# Designing a minibinder against a hemerythrin-like domain-containing protein

The target is a hemerythrin-like domain-containing protein from Cyanobacteriota.

Target sequence: MNNAAQEERTKFMADLEGITKIVQTIAQQKQGQSLELLAILRLLERLHQEIRDNFFQEALPDNRQALYALLRDIEMSGGWPYIHRMKLQALLSNFLPEPEESSTQE

Starting binder sequence: MSERERVLESFKDLIKLYVGAIFRRLAKGGNSAEEAARFRRNAERALRYLDWLEDEGTPVDDEGDTYEDYRNALREVIRAYEEMERAN

Modelled complex:
């Protein structure tokens, strides 16, 4: 790993730590204030969804070997941070025409 | 479980996450032609991922869906984005 790449990594990790500290400081200032703490939680959820659905999605590799390397790295880091197991039909129920299930409830 | 099996399970998890993200983006709407083209390419990449995972000889998920179920859904997404690309 060259010095330029290591320096970029260090700056990135420092930026993440800075975000962590700001969020923790604001949460501490709002200790005992449920609605304000909830606003922080909603901001964090919105940012998580935005990174996941817009940035991470587009950063996925086109190359098979690169994909498998990414999957291995994720497994070594403790797996995916958030996994929702659901049937594909449940995912589609709000977007596309599809055959209805016989049952009256999912 | 072997490293290969763990990686394949992670790949199945990625498929769920990625397809979910693609559908949520379509449902959000409000896409320019340029955005629609980018998101169509994401759906096309997901089709390639399905081909690679199927080549490994595993079910696509543990919930009983088939590869063709996923492909049909992604083809509908691609068609929707193609319409948006032409409209703008």
């Amino acid at each position: 790993m060259n010095n330029a790449a290591q320096e970029e990594r260090t700056k990135f990790m420092a930026d993440l730590e800075g975000i962590t500290k700001i969020v923790q400081t604001i949460a501490q200032q709002k200790q005992g204030q449920s609605l304000e703490l909830l606003a922080i939680l909603r901001l964090l959820e919105r940012l998580h969804q935005e990174i996941r659905d817009n940035f991470f999605q587009e950063a996925l590799p086109d190359n098979r070997q690169a994909l498998y390397a990414l999957l291995r790295d994720i497994e070594m880091s403790g797996g995916w941070p958030y996994i929702h197991r659901m049937k594909l039909q449940a995912l589609l129920s709000n977007f596309l025409p599809e055959p209805e299930e016989s049952s009256t409830q999912e | 479980m072997s490293e290969r099996e763990r990686v394949l399970e992670s790949f199945k998890d990625l498929i769920k996450l990625y397809v979910g993200a693609i559908f949520r983006r379509l449902a959000k709407g409000g896409n320019s032609a340029e955005e629609a083209a980018r998101f169509r390419r994401n759906a096309e990449r997901a089709l390639r991922y399905l081909d690679w995972l199927e080549d490994e000889g595993t079910p696509v998920d543990d919930e009983g869906d088939t590869y063709e179920d996923y492909r049909n859904a992604l083809r509908e997404v691609i068609r929707a984005y193609e319409e948006m690309e032409r409209a703008n």

Every complex described here is a computed model, and every binding outcome is predicted rather than measured.

Round 1. The substitution is D to T at position 13, in the binder's first helix, where the aspartate rests against target W80 and I83. The modelled interaction gets stronger, and T13 is carried forward. Threonine keeps only the contact with W80, so the benefit may come from removing a charge beside a hydrophobic patch.

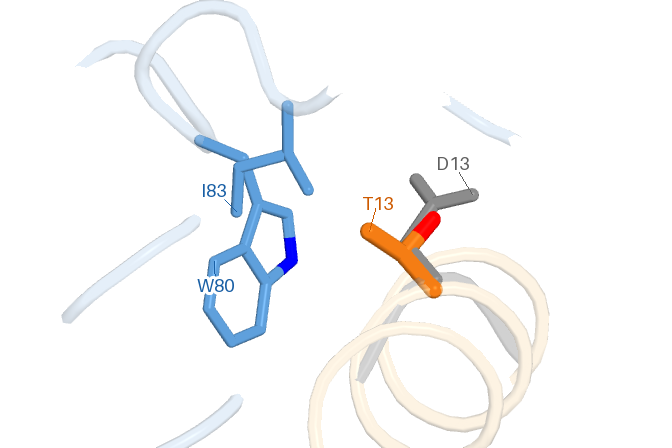
D to T at position 13 near target W80 and I83, with the old side chain gray, the new one orange and target residues blue. Only one of the repeated predictions is pictured each time, with dashes for its possible hydrogen bonds; the text counts only contacts that most of the models share.

Round 2. Y to S at position 18 comes with E to Q at position 63. The tyrosine, in helix 1, lies against target Q57 and L60; the glutamate, in a loop, touches target K87. This variant outperforms the best design so far in silico, and both substitutions stay. S18 hydrogen-bonds to target Q57, while Q63 still meets K87. A small polar residue may suit Q57, though the two effects cannot be separated.

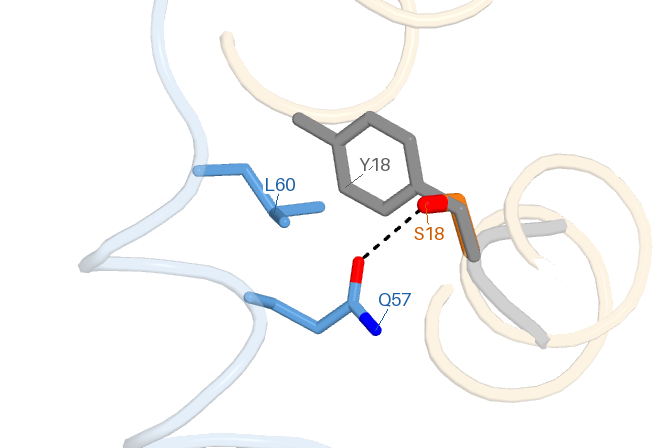
Y to S at position 18, beside target Q57 and L60.

Round 3. In helix 2, N to Y at position 42 replaces a hydrogen-bond partner of target E58. Predicted binding is about the same, so N42 remains. The tyrosine preserves that bond and lays its ring against target Q57 and E58, extra contact that brings no evident gain here.

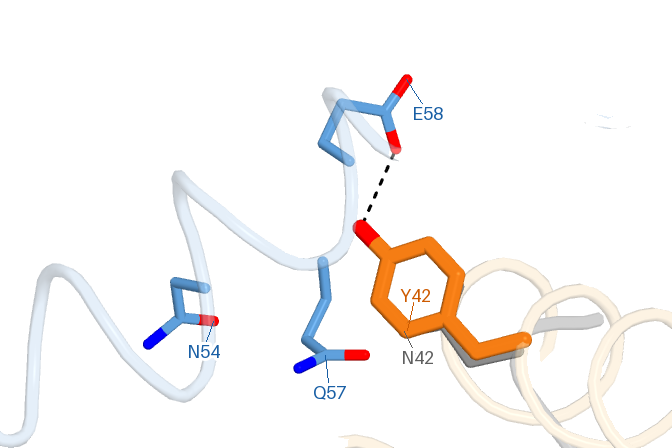
N to Y at position 42, with target N54, Q57 and E58.

Round 4. This round combines L to Y at position 17, R to K at 38, F to R at 39 and Y to V at 49. Binder L17 sits against target R52, W80 and I83. In helix 2, R38 grazes target N54 and E58, F39 grazes D53, and Y49 touches L67 and hydrogen-bonds to the backbone of P61. The variant is expected to be a far weaker binder and is dropped. It cannot be placed reliably on the target; crowding at 17 or losing the tyrosine's reach at 49 could contribute.

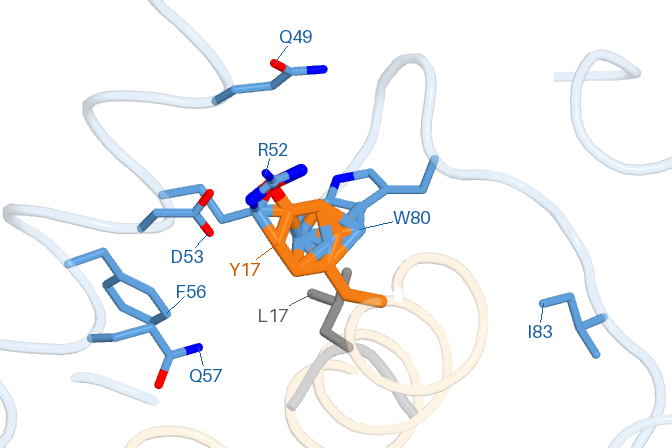
L to Y at position 17, among target R52, F56, W80 and I83.

Round 5. S to Q at position 18 lengthens the side chain that hydrogen-bonds to target Q57. The modelled interaction is essentially unchanged, and S18 stays. Glutamine gives up the bond but reaches target L60, apparently an even trade.

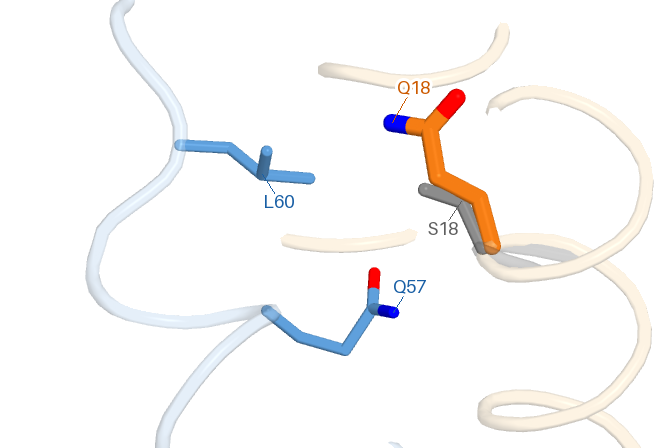
S to Q at position 18, next to target Q57 and L60.

Round 6. The substitutions are K to Q at position 16, S to Q at 18, N to F at 42 and Y to A at 67. Binder K16 brushes target R85, S18 and N42 hydrogen-bond to target Q57 and E58 respectively, and Y67 in helix 3 has no lasting target contact. In silico the variant ties with the best design so far and is set aside. Q16 still brushes R85, Q18 meets target L60, and F42 covers Q57 and E58. New packing may offset the lost hydrogen bonds.

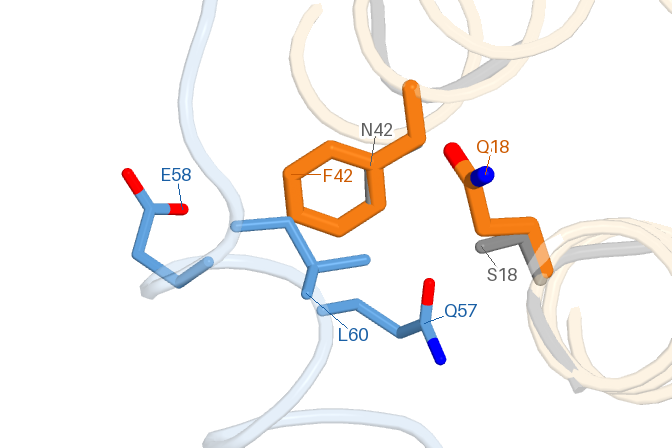
N to F at position 42 and S to Q at 18, with target Q57, E58 and L60.

Round 7. W to D at position 52 is paired with D to T at 62. The helix 2 tryptophan spans target N63, R64 and L67, whereas binder D62, in a loop, has no steady partner on the target. The modelled interaction gets weaker, and neither is kept. D52 forms a salt bridge with target R64 but loses N63 and L67, suggesting that a charge pair cannot replace the broad ring.

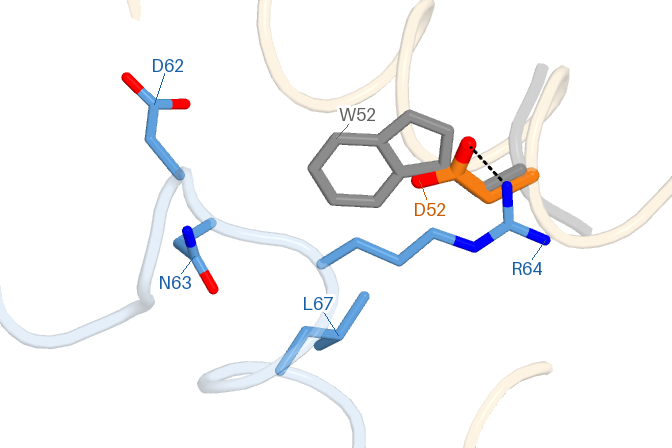
W to D at position 52, facing target N63, R64 and L67.

Round 8. R to L at position 24 replaces a helix 1 arginine that forms a salt bridge with target D53 but also lies near the positive R52. The variant underperforms in silico, so R24 stays. Leucine finds target L91, while binder A21 loses touch with target D53 and Q57. The lost bridge and packing probably outweigh any relief from charge repulsion.

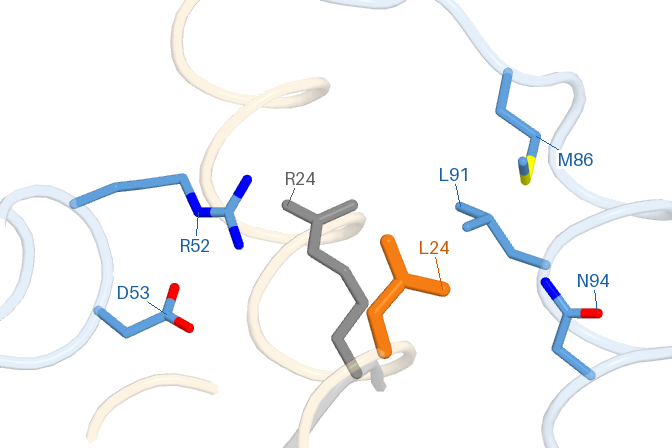
R to L at position 24, near target R52, D53 and L91.

Round 9. Helix 1 receives L to P at position 14 and L to M at 17. Binder L14 nestles among target F56, L60, L71 and W80, and L17 meets R52, W80 and I83. A much weaker binder is expected, and both leucines are retained. Most contacts survive, with target F56 passing from P14 to M17, so they explain little. Proline, which lacks a backbone amide hydrogen, may destabilize the helix.

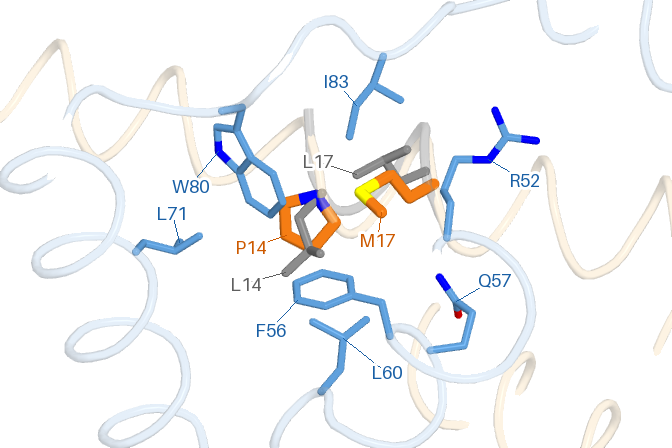
L to M at position 17 and L to P at 14, with target F56, L60, L71, W80 and I83.

Round 10. Here L to H at position 14 joins K to R at 16, L to V at 17 and E to L at 56. The leucines flank target W80, and K16 skims target R85. Binder E56, in helix 2, has a salt bridge to target R64 and a hydrogen bond to Y68. The modelled interaction gets far weaker, and the set is discarded. No dependable binding geometry emerges. A polar histidine in the hydrophobic patch and the loss of E56's bonds are both plausible causes.

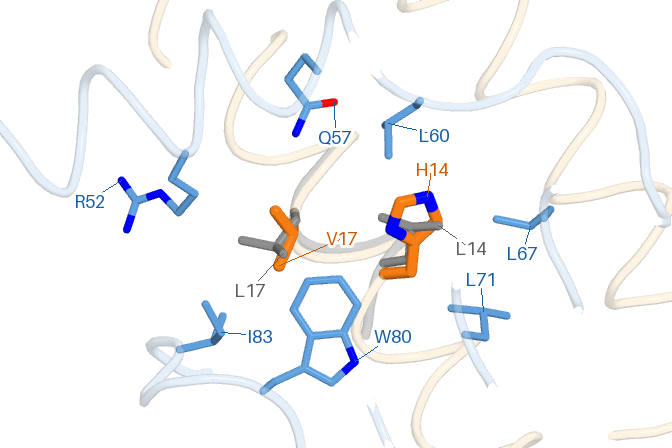
L to H at position 14 and L to V at 17, near target L60, L71, W80 and I83.

Round 11. V to A at position 77 trims a helix 3 residue that touches target F95. Predicted binding holds level, and V77 stays. Alanine no longer reaches the target, but binder A73 now meets target L92, which may compensate.

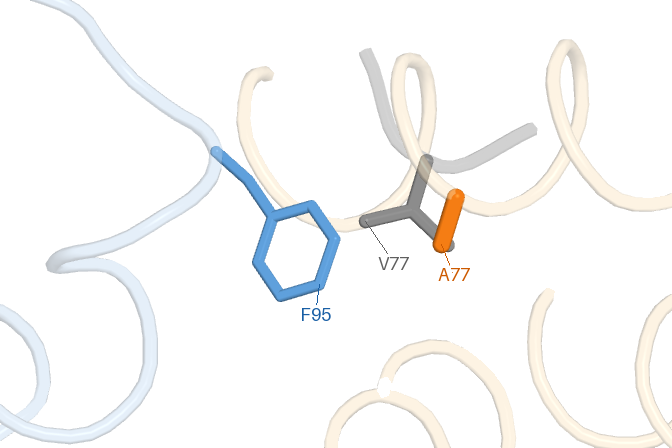
V to A at position 77, beside target F95.

Round 12. L to I at position 17 accompanies A to N at 21, also in helix 1. The leucine contacts target R52, W80 and I83, the alanine D53 and Q57. The pair makes no clear difference in silico and is not adopted. I17 keeps W80 and I83, and N21 hydrogen-bonds to R52 and Q57. Those bonds may balance the loss of binder R24's salt bridge in this model.

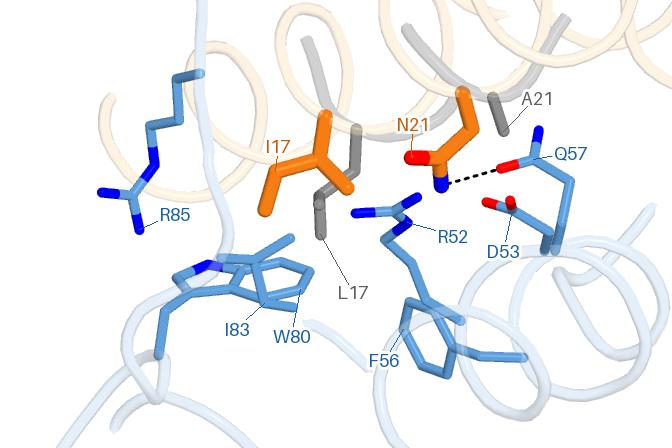
L to I at position 17 and A to N at 21, with target R52, D53, Q57, W80 and I83.

Round 13. The variant carries L to M at position 14, A to N at 27, W to Q at 52 and Q to Y at 63. Binder L14 occupies the hydrophobic patch, A27 in helix 1 just reaches target N94, W52 covers target N63, R64 and L67, and Q63 meets target K87. It underperforms by a wide margin in silico and is dropped. Its placement is too uncertain to read contacts, but altering both L14 and W52 may sacrifice too much packing.

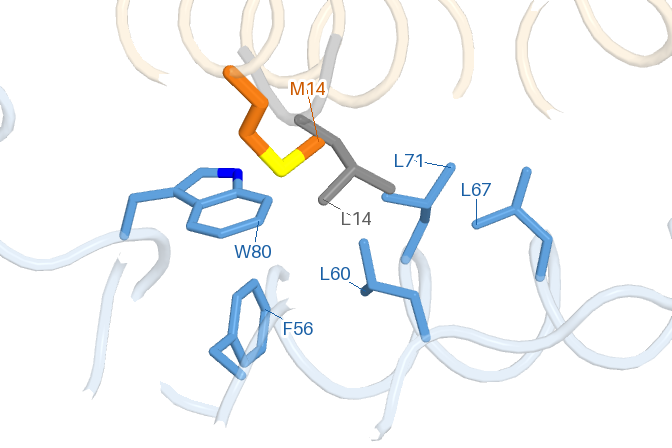
L to M at position 14, overlaid on the earlier design's pose, with target F56, L60, L71 and W80.

Round 14. L to E at position 14 comes with K to G at 16, F to L at 39 and N to R at 42. Binder L14 lies in the hydrophobic patch, K16 and F39 lightly touch target R85 and D53 respectively, and N42 bonds to target E58. Predicted binding is much weaker, so nothing carries forward. The model settles on no trustworthy arrangement. Burying a charge at 14 is probably costly, and glycine may loosen the helix.

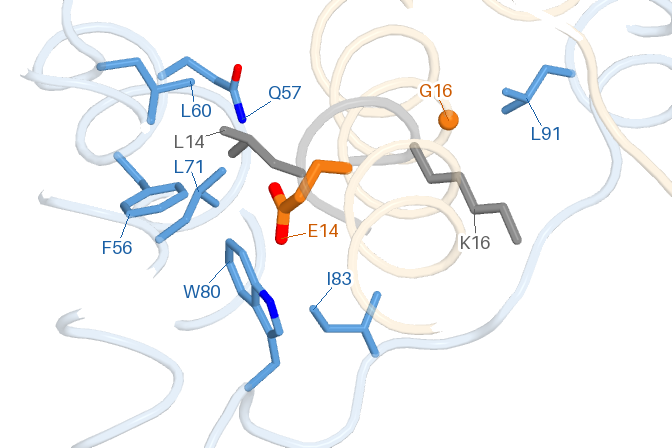
L to E at position 14 and K to G at 16, overlaid on the earlier design's pose, near target L60, L71, W80 and I83.

Round 15. The substitutions are L to I at position 17, D to Y at 65, E to Y at 76 and V to A at 77. Binder L17 meets target R52, W80 and I83, and loop residue D65 rests on target L88. In helix 3, V77 contacts target F95, which E76 only grazes. The modelled interaction stays about the same, and the best design so far stands. I17 holds W80 and I83, Y65 adds target Q89, and Y76 leans on F95 as A77 lets go. The gains and losses may cancel.

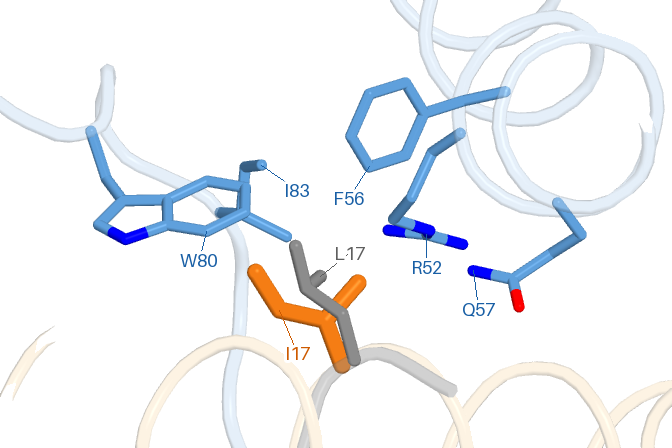
L to I at position 17, among target R52, F56, W80 and I83.

Round 16. This variant has L to I at position 17, N to Y at 42, Q to E at 63 and D to N at 65. On the target, the leucine touches R52, W80 and I83, the asparagine bonds to E58, and the loop residues meet K87 and L88. It is expected to be a stronger binder and becomes the best design so far. I17 retains W80 and I83, Y42 adds packing against target Q57 and E58, and E63 hydrogen-bonds to the backbone of L88, which N65 still touches. Since Y42 alone was neutral, the gain probably depends on the other substitutions or on the combination.

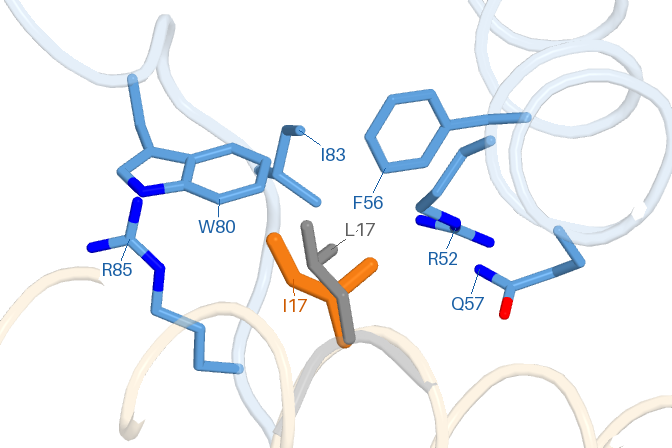
L to I at position 17, with target R52, W80, I83 and R85.

Round 17. F to L at position 39 joins E to M at 56, N to D at 65 and E to N at 76. Binder F39 skims target D53 and N54, E56 bonds to R64 and Y68, N65 touches L88, and E76 grazes L96. The variant underperforms in silico and is set aside. D65 gains a hydrogen bond to the backbone of target L88, but L39 and N76 lose contact and M56 only brushes Y68. Losing the glutamate's bonds at 56 is the likeliest cost.

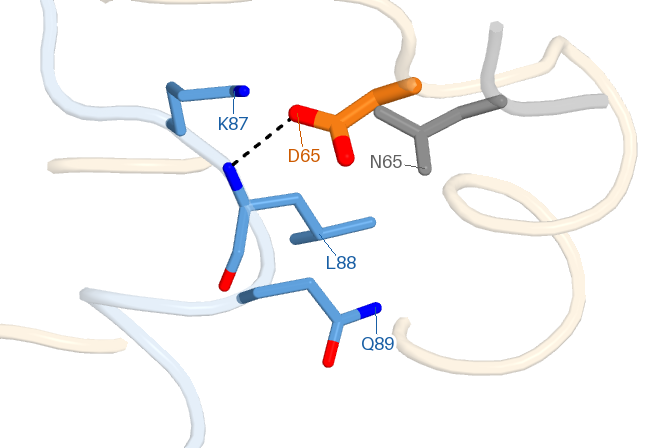
N to D at position 65, beside target K87, L88 and Q89.

Round 18. The round brings R to Y at position 6, A to Y at 21, E to Y at 63 and N to M at 65. In helix 1, R6 contacts target E75 and A21 fits against D53 and Q57; the loop pair meets target K87 and L88. The modelled interaction gets much weaker, and none is kept. Y6 retains E75 and M65 shifts to target Q89, L92 and L96, but Y63 loses the backbone bond and Y21 loses Q57. Binder R24's salt bridge also disappears. Crowding at 21 and a displaced loop may both matter.

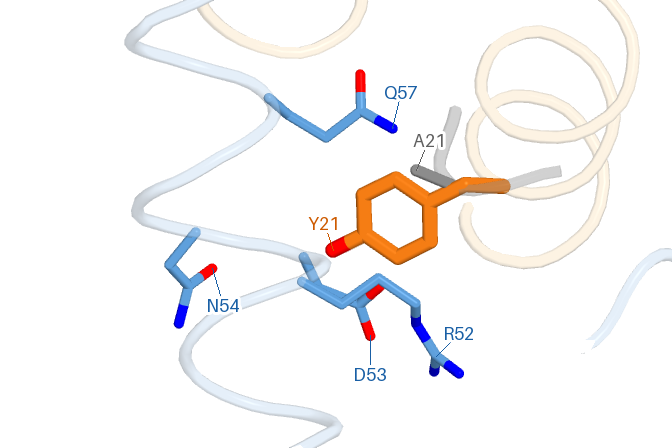
A to Y at position 21, facing target R52, D53, N54 and Q57.

Round 19. L to P at position 14 is combined with S to M at 18, R to V at 24 and R to P at 45. Binder L14 contacts target L60, L71 and W80, S18 bonds to Q57, and R24 pairs with D53. From helix 2, R45 hydrogen-bonds to the target backbone at Q57 and L60. A far weaker binder is expected, and the variant is dropped. No reliable complex is predicted, perhaps because prolines disrupt both main interface helices.

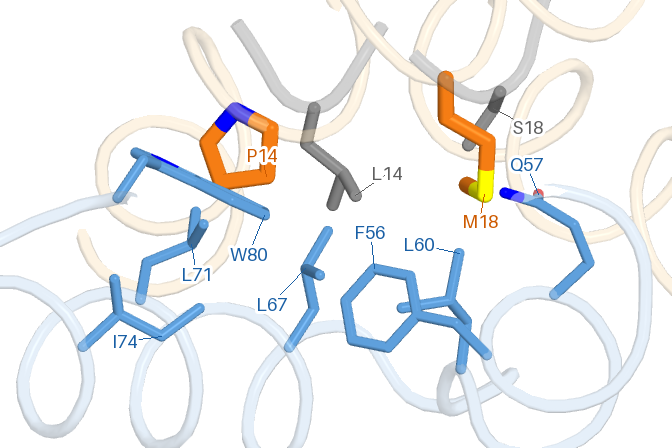
L to P at position 14 and S to M at 18, overlaid on the earlier design's pose, with target Q57, L60, L71 and W80.

The best design overall is that of round 16, which is expected to be a far stronger binder than the start. It differs by T13, I17, S18, Y42 and N65, with position 63 back at glutamate.

Final sequence: MSERERVLESFKTLIKISVGAIFRRLAKGGNSAEEAARFRRYAERALRYLDWLEDEGTPVDDEGNTYEDYRNALREVIRAYEEMERAN

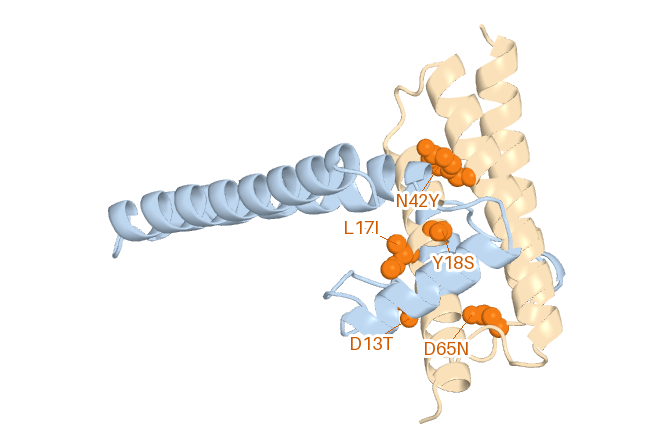
The final complex, with the target pale blue, the binder pale orange and side chains that differ from the start as orange spheres.

For this target, the predictions favor a hydrophobic face on helix 1, with binder V7, F11, L14 and I17 covering target L60, L67, Y68, L71, W80 and I83, and binder F23 against target L91 to L96. Every variant replacing L14 fares far worse in silico, although each carries other substitutions too. Threonine is preferred to aspartate at 13, while 17 accepts leucine or isoleucine and 18 accepts serine or glutamine.

Around that core, the models favor arginine at 24 for target D53 and, on evidence from combined substitutions, a broad aromatic ring at 52 and glutamate at 56 around target R64. Positions 42 and 77 are more forgiving. The predictions argue against proline in the interface helices, polar or charged residues at 14 and, less certainly, bulk at 21.